Engineer: A phenylalanine, the second of an adjacent pair, sits just past a short helix at this site. It belongs to our target, a universal stress protein from Silvimonas, or possibly one domain of it.

The target sequence: MTTLLIPVDGSPHSLRAIERALAFKQQDQWTDLVILSVAPLLLGRTRGFFTTAQLNLLYERQTQEMQREAKAMLDKAGQPFNAMVVPGNTVDTILNVAADVGAAQIYMGTRGHGAAASLLLGSVANRVASLSDVPVTLVN

The starting minibinder, 71 residues long: MLEIERLEFIETLGENVDVFKVRLPGGKEKPILVNYFYEDDELVSIYAVFDDKLEEFEQTEEEFEEAKRRA

Computed backbone of the complex, before any changes:
Amino acid sequence: MTTLLIPVDGSPHSLRAIERALAFKQQDQWTDLVILSVAPLLLGRTRGFFTTAQLNLLYERQTQEMQREAKAMLDKAGQPFNAMVVPGNTVDTILNVAADVGAAQIYMGTRGHGAAASLLLGSVANRVASLSDVPVTLVN
Amino acid sequence: MLEIERLEFIETLGENVDVFKVRLPGGKEKPILVNYFYEDDELVSIYAVFDDKLEEFEQTEEEFEEAKRRA
Repeated sequence: MTTLLIPVDGSPHSLRAIERALAFKQQDQWTDLVILSVAPLLLGRTRGFFTTAQLNLLYERQTQEMQREAKAMLDKAGQPFNAMVVPGNTVDTILNVAADVGAAQIYMGTRGHGAAASLLLGSVANRVASLSDVPVTLVN
Repeated sequence: MLEIERLEFIETLGENVDVFKVRLPGGKEKPILVNYFYEDDELVSIYAVFDDKLEEFEQTEEEFEEAKRRA
């Protein structure tokens, strides 16, 4: 069993990581797929203006949007997967989940949501590639 | 649809998540939690949490950015 972890945030680069994984499935490069979205921590003095129920409405909307297109692509391809959404620091969470699920490798986009188009490599992708204990494939 | 007389930026809580203060008809002010969603690096929708509901806003990104500049 070789688990592939793909962080997805709804960005074009993360969706291309899904496409790359589907292309390589035929070569037996992986057997099990986990897609991961990291919900950013909400930190600030005005967080207390909102109830847990109000914050959960936002959280559920965010997580639905981060994974919607990736799930649609995988469903269309008939590819089984596990979906995870975890609040936390993006880099730390990716690395911790990779360890927790026993990922053998990570596919991720070179840039994330909102990154400037002129950037070659986003800060998250750079840090994950530098700190990962497993191979990281960066998809452009 | 939520009718708003005034929009005032208060704080960014996280990536693409802001807190604004809105003034409603009748002068009451309330905080709202605003989330921006982008597709292909373009803003496609803005959602707000208000009164335990998630509502899509019809204001443009420019209106939110202007309120942020004024803060």

How does the binder meet it?

Analyst: Through a sheet of strands, facing that phenylalanine, the target's F50, along with the target's loop around L42 to G44 and its helix carrying Q54 to E69. All structures here are computed, and each binding outcome is a prediction drawn from a modelled interface, with nothing measured. Each step makes substitutions in the parent, the best binder so far.

Engineer: Is F37Y/D40L a stronger or weaker binder than the starting design?

Analyst: Neither, it is predicted to be about on par. In strand 3, the binder's Y37 rests against the target's E65 as phenylalanine does, and its hydroxyl adds a hydrogen bond. Loop position 40 loses a glancing touch with the target's P12, and the binder's N35 leaves the target's Q62. The parent stays.

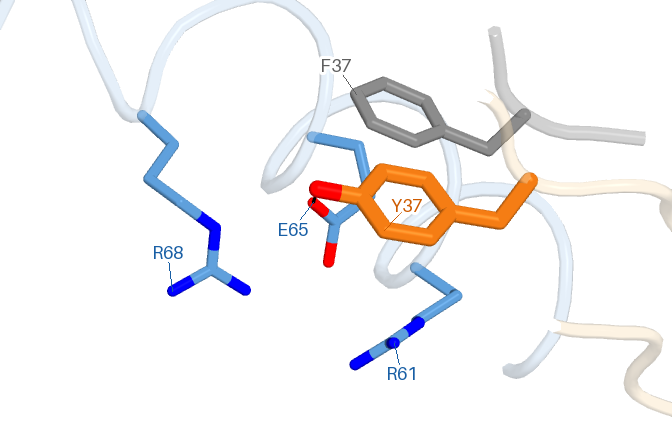
F37Y near the target's R61, E65 and R68, with the old side chain gray, the new one orange and target residues blue. Only one of the repeated predictions is pictured each time, with dashes for its possible hydrogen bonds; the text follows the consensus of the predictions, so the two can differ.

Engineer: How does E11L stack up against the parent?

Analyst: Far behind in predicted binding, with no reliable placement on the target. The parent's E11, in strand 1, hydrogen bonds to the backbone of the target's R45 and T46, and to the T46 side chain. Leucine cannot accept those bonds, which likely explains the loss.

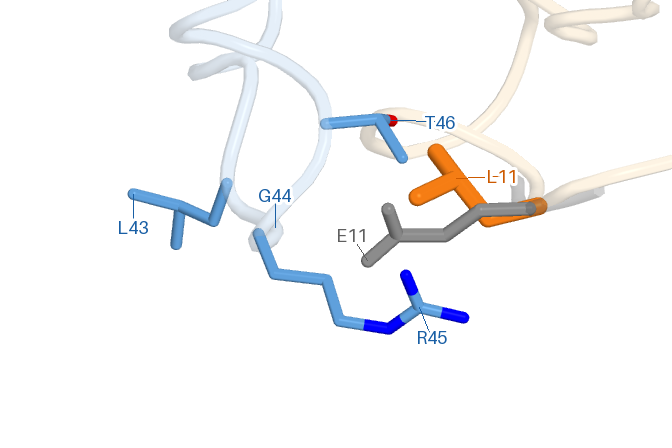
E11L laid onto the parent's pose, beside the target's G44, R45 and T46.

Engineer: Does L13F/V49F bind more tightly or more loosely?

Analyst: Far more loosely, by prediction, and the model cannot settle on a pose. The parent's L13 lies against the target's L42, G44 and R47, pairing backbones with L43. Its V49, in strand 4, meets the target's Q54, L57 and L58. Either ring might crowd its spot, but their effects cannot be separated.

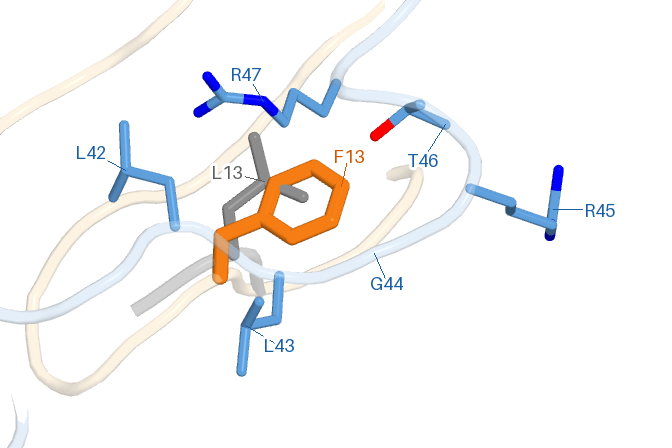
L13F laid onto the parent's pose, along the target's L42 to R47.

Engineer: Is binding preserved in E11G/F37Y?

Analyst: No, it is predicted to fall sharply, again without a dependable pose. Glycine removes the binder's carboxylate at 11 altogether. Since F37Y appears earlier in a neutral pair, the missing glutamate is the likelier cause.

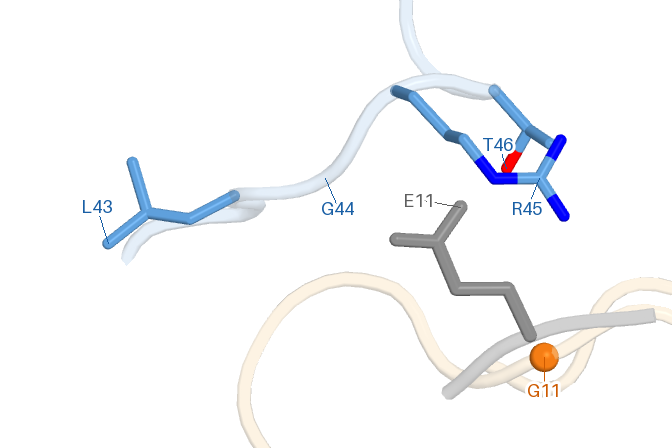
E11G laid onto the parent's pose, beside the target's G44, R45 and T46.

Engineer: Verdict on G14S/F37W?

Analyst: Beneficial, the model predicts, and both enter the parent. The binder's W37 keeps contact with the target's E65 and extends to M66, a good nonpolar partner for the larger ring. The binder's S14 only grazes the target's P40, L41 and L42. Tryptophan is a plausible contributor, though neither substitution is tested alone.

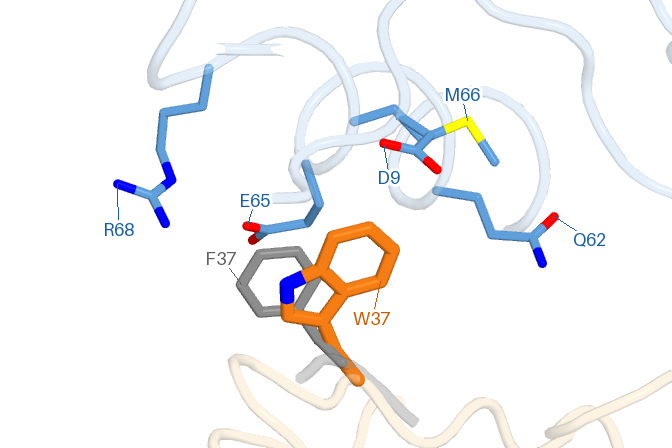
F37W among the target's Q62, E65, M66 and R68.

Engineer: Is N35L stronger or weaker than that parent?

Analyst: Stronger in the prediction, so it is carried forward. Asparagine at this strand 3 position touches the target's L58 and Q62, and leucine adds R61. A nonpolar side chain probably suits L58 and the carbon stems of its polar neighbours. The gain comes despite the binder's Y47 losing its hydrogen bond to R61.

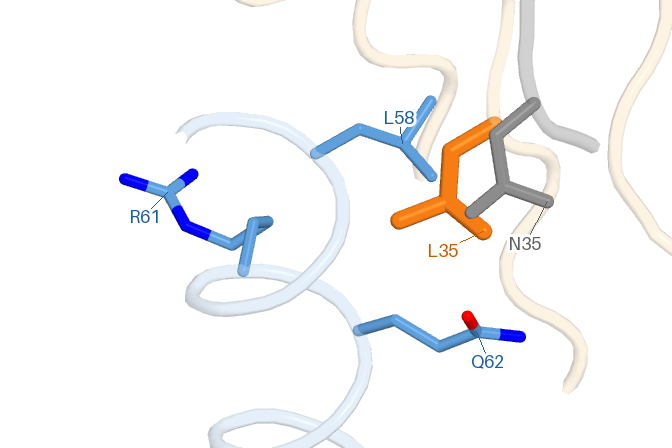
N35L against the target's L58, R61 and Q62.

Engineer: Where does V17Y stand against the parent?

Analyst: Behind it, as modelled. The parent's V17, in strand 2, sits against the target's L42 and L58. Tyrosine keeps both, reaches P40 and hydrogen bonds to Q62. However, the binder's L33 leaves the target's L55, and the binder's L35 leaves R61, suggesting that the ring disturbs nearby packing.

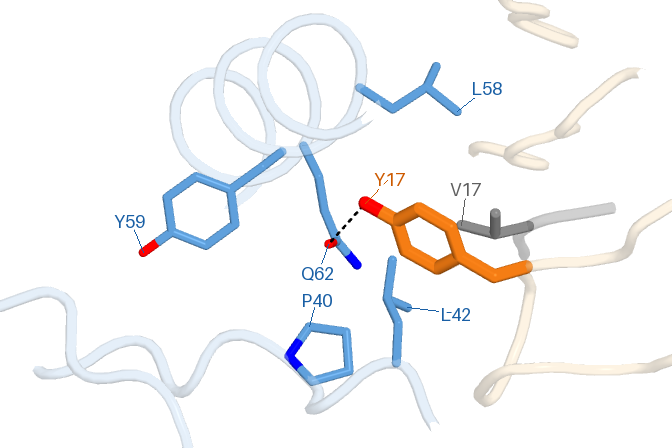
V17Y near the target's P40, L42, L58 and Q62.

Engineer: Tighter or looser with I10L/V19A/Q59D?

Analyst: Tighter is the prediction, and all three join the parent. In strand 1, the binder's I10 only brushes the target's T46, whereas leucine settles against T46 and F49. The binder's A19 gives up T46 but keeps the target's F50, and its loop position 59 makes no lasting contact either way. The new nonpolar packing may help, but this step cannot divide the credit.

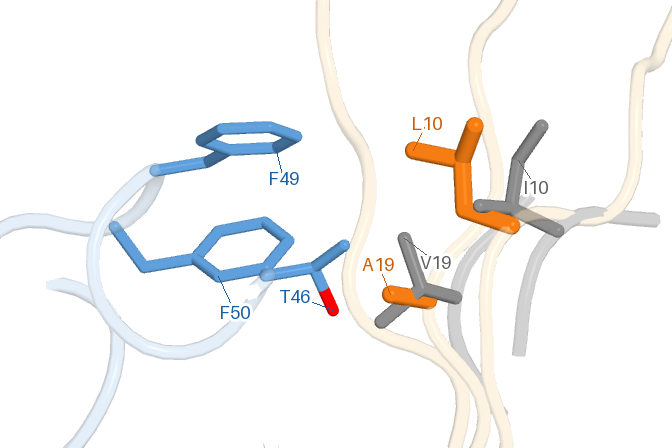
V19A and I10L beside the target's T46, F49 and F50.

Engineer: Does L7A preserve binding?

Analyst: Predicted binding is preserved and improved, making this the parent. Neither residue at this strand 1 position holds a contact with the target, so the effect seems indirect. The binder's L33 trades the target's L55 for L42, its E39 gains a salt bridge with the target's R68, and its L13 leaves the target's R47. The contacts do not reveal why.

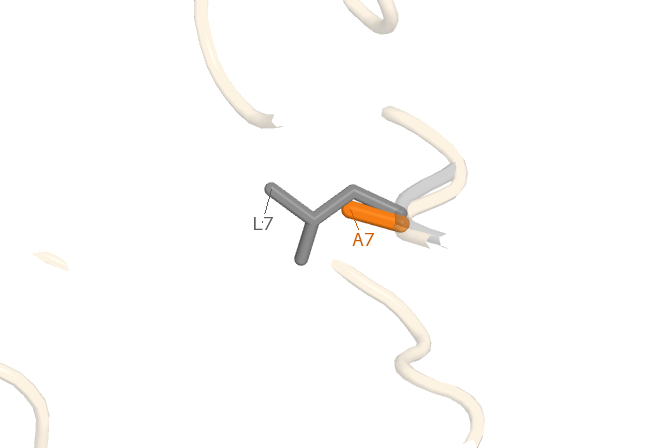
L7A, with no target residue close enough to be drawn.

Engineer: And the verdict on L10I/T12R?

Analyst: Detrimental, according to the model. The binder's I10 keeps the target's T46 but loses F49, perhaps because isoleucine branches closer to the backbone. The binder's position 12 only skims the target's L43 before and after, and its L33 loses the target's L42. Either substitution could contribute.

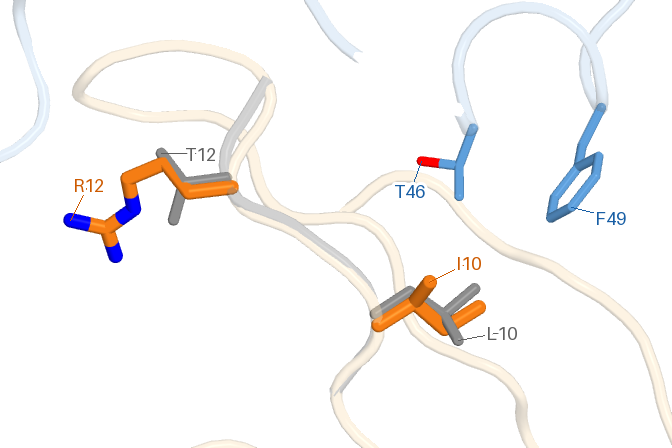
L10I and T12R near the target's T46 and F49.

Engineer: Is L10H stronger or weaker?

Analyst: Weaker, by prediction. The binder's H10 also keeps the target's T46 while losing F49, and its L33 again parts from the target's L42. As a lone substitution, this supports the idea that leucine's shape and nonpolar surface suit the F49 ring.

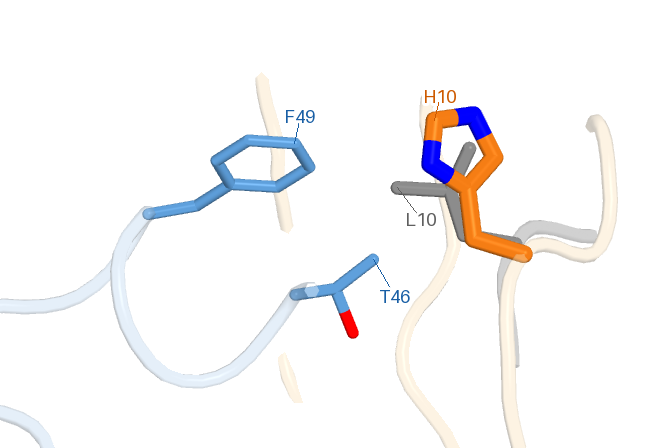
L10H near the target's T46 and F49.

Engineer: How does L33V compare with the parent?

Analyst: It falls behind in computed binding. From strand 3, the parent's L33 spans the target's L42, F50 and L58. Valine, a carbon shorter, holds F50 and L58 but misses L42. This hydrophobic patch seems to reward the longer reach.

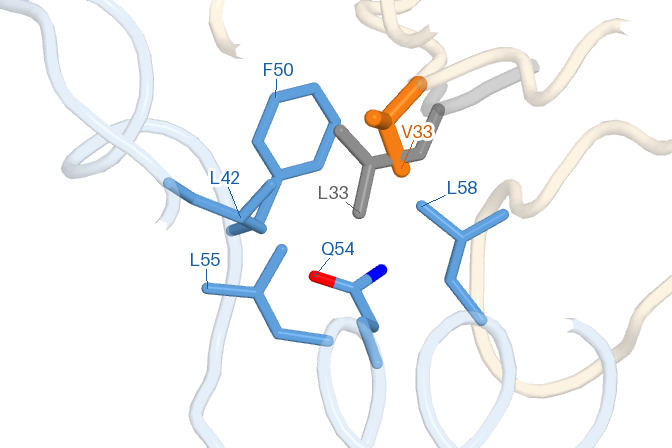
L33V facing the target's L42, F50 and L58.

Engineer: Does V49S tighten or loosen binding?

Analyst: It is predicted to loosen it greatly. The parent's V49 fits against the target's Q54, L57 and L58, while serine keeps only a faint touch on Q54. A small polar group probably leaves those leucines poorly covered. The binder's L33 also loses the target's L42.

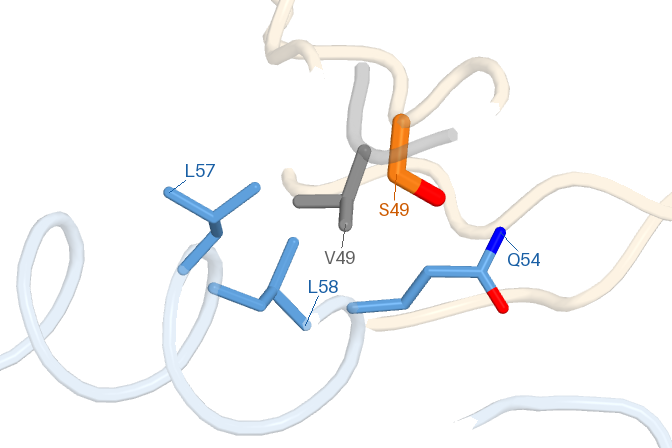
V49S beside the target's Q54, L57 and L58.

Engineer: Does binding hold up with L35R?

Analyst: No, the model has it much reduced. The binder's R35 keeps the target's L58 and Q62 and forms a salt bridge with E65, but loses R61. The binder's W37 also leaves the target's M66. The bridge apparently cannot pay for placing a positive charge beside L58 and the like-charged R61.

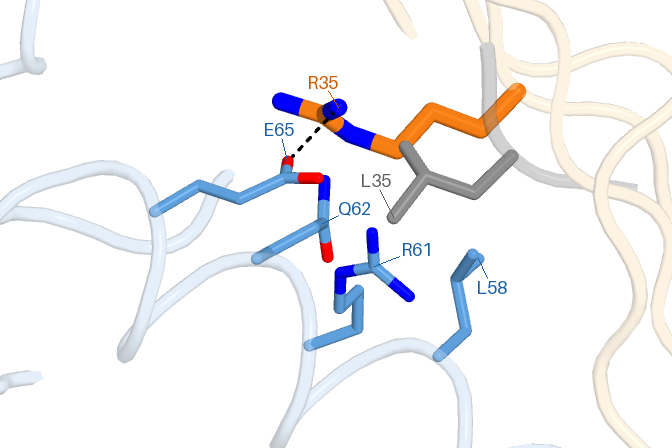
L35R among the target's L58, R61, Q62 and E65.

Engineer: What is the verdict on L13E/W37V/F50V?

Analyst: Strongly detrimental, as predicted. The binder's E13 hydrogen bonds to the target's T46 and G44 backbone, but the backbone pairing with L43 is gone. The binder's V37 keeps the target's E65 while losing M66 and H113, and its Y38 loses a backbone bond to H113. The binder's own F50 has only a marginal contact to lose, with the target's Q54. With damage in several places, no single substitution takes the blame.

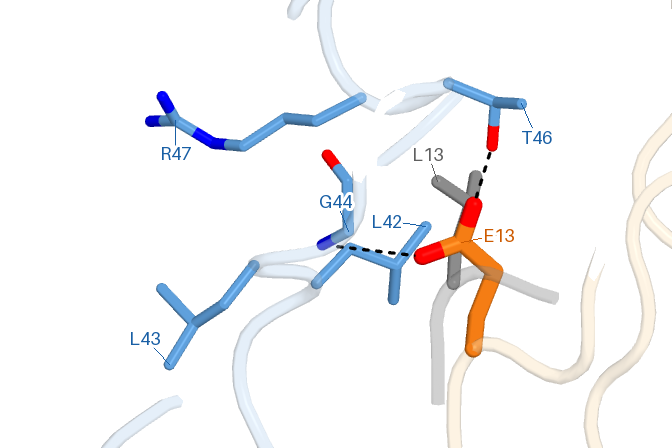
L13E beside the target's L42, L43, G44 and T46.

Engineer: Stronger or weaker with L35G?

Analyst: Weaker in the model. Glycine at the binder's 35 hardly reaches the target's L58 and loses R61 and Q62. The binder's Y47 shifts from the target's E65 to L58, and its E56 forms a salt bridge with R61. The drop is smaller than with arginine, so a gap here may cost less than a bulky positive group.

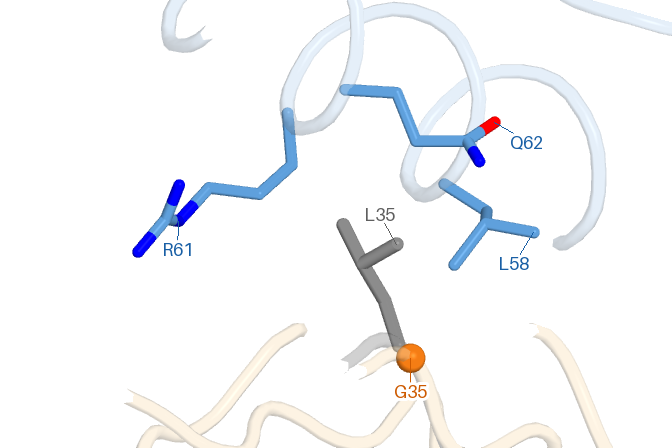
L35G facing the target's L58, R61 and Q62.

Engineer: How does V17W stack up?

Analyst: Far behind the parent in predicted binding. The binder's W17 keeps the target's L42 and L58, adds Y59 and Q62, and hydrogen bonds to Q62. Yet the binder's L13 and L33 both lose the target's L42. As with tyrosine, the ring seems to gain its contacts at its neighbours' expense.

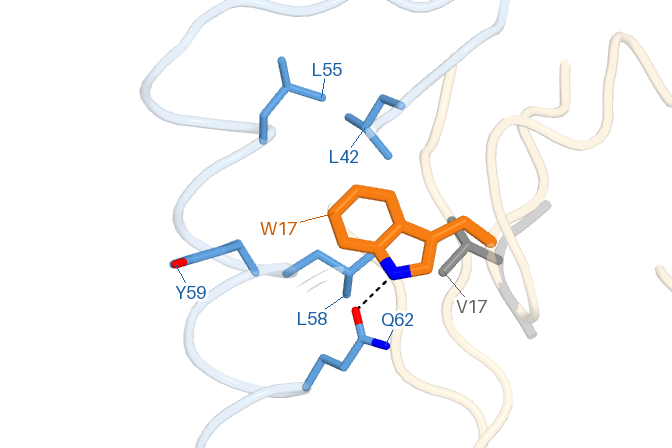
V17W among the target's L42, L58, Y59 and Q62.

Engineer: Does E11D bind more tightly or more loosely?

Analyst: More loosely, the model says. The binder's D11 keeps glutamate's hydrogen bonds to the target's R45 and T46. But the binder's L10 stops packing against T46, though it gains a backbone bond to R45, and its L33 swaps the target's L42 for L55. Perhaps the shorter side chain makes the strand shift to keep its bonds.

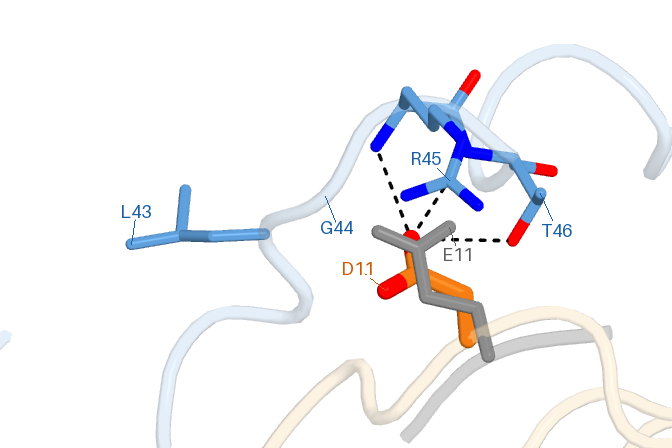
D11 from the E11D substitution, beside the target's G44, R45 and T46.

Engineer: Which design comes out best overall?

Analyst: The parent carrying L7A/I10L/G14S/V19A/N35L/F37W/Q59D. Its predicted binding is far better than the starting design's, and its interface is modelled with confidence.

Its sequence: MLEIERAEFLETLSENVDAFKVRLPGGKEKPILVLYWYEDDELVSIYAVFDDKLEEFEDTEEEFEEAKRRA

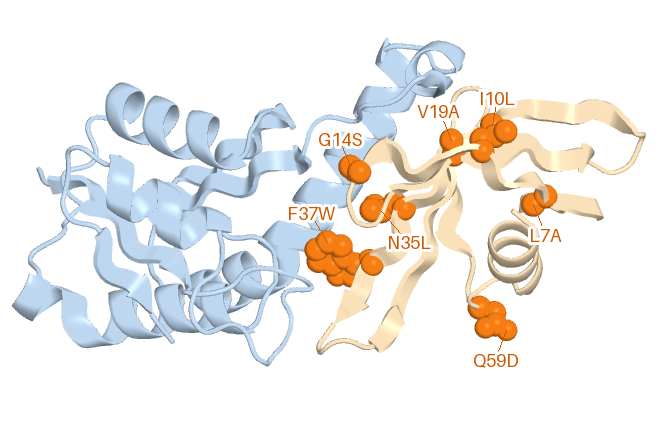
The whole final complex, with the target pale blue, the binder pale orange and side chains that differ from the start as orange spheres.

Engineer: So what does this target want from a binder?

Analyst: The predictions favor a polar anchor beside well-fitted nonpolar side chains. The anchor is glutamate at binder position 11, bonding to the target's R45 and T46, with aspartate a poorer substitute. Nearby, the binder's L13 pairs backbones with the target's L43, and its L10 reaches the target's F49.

Across the patch around the target's L42, F50 and L58, the predictions favor valine at binder positions 17 and 49 and leucine at 33 and 35. Tryptophan at 37 covers the target's E65, M66 and H113, although its benefit is never isolated.

They argue against removing the carboxylate at binder position 11, placing large rings at 17, shortening 33, putting serine at 49, or using arginine or glycine at 35. On this surface, a new hydrogen bond or salt bridge is not expected to make up for disturbed hydrophobic packing.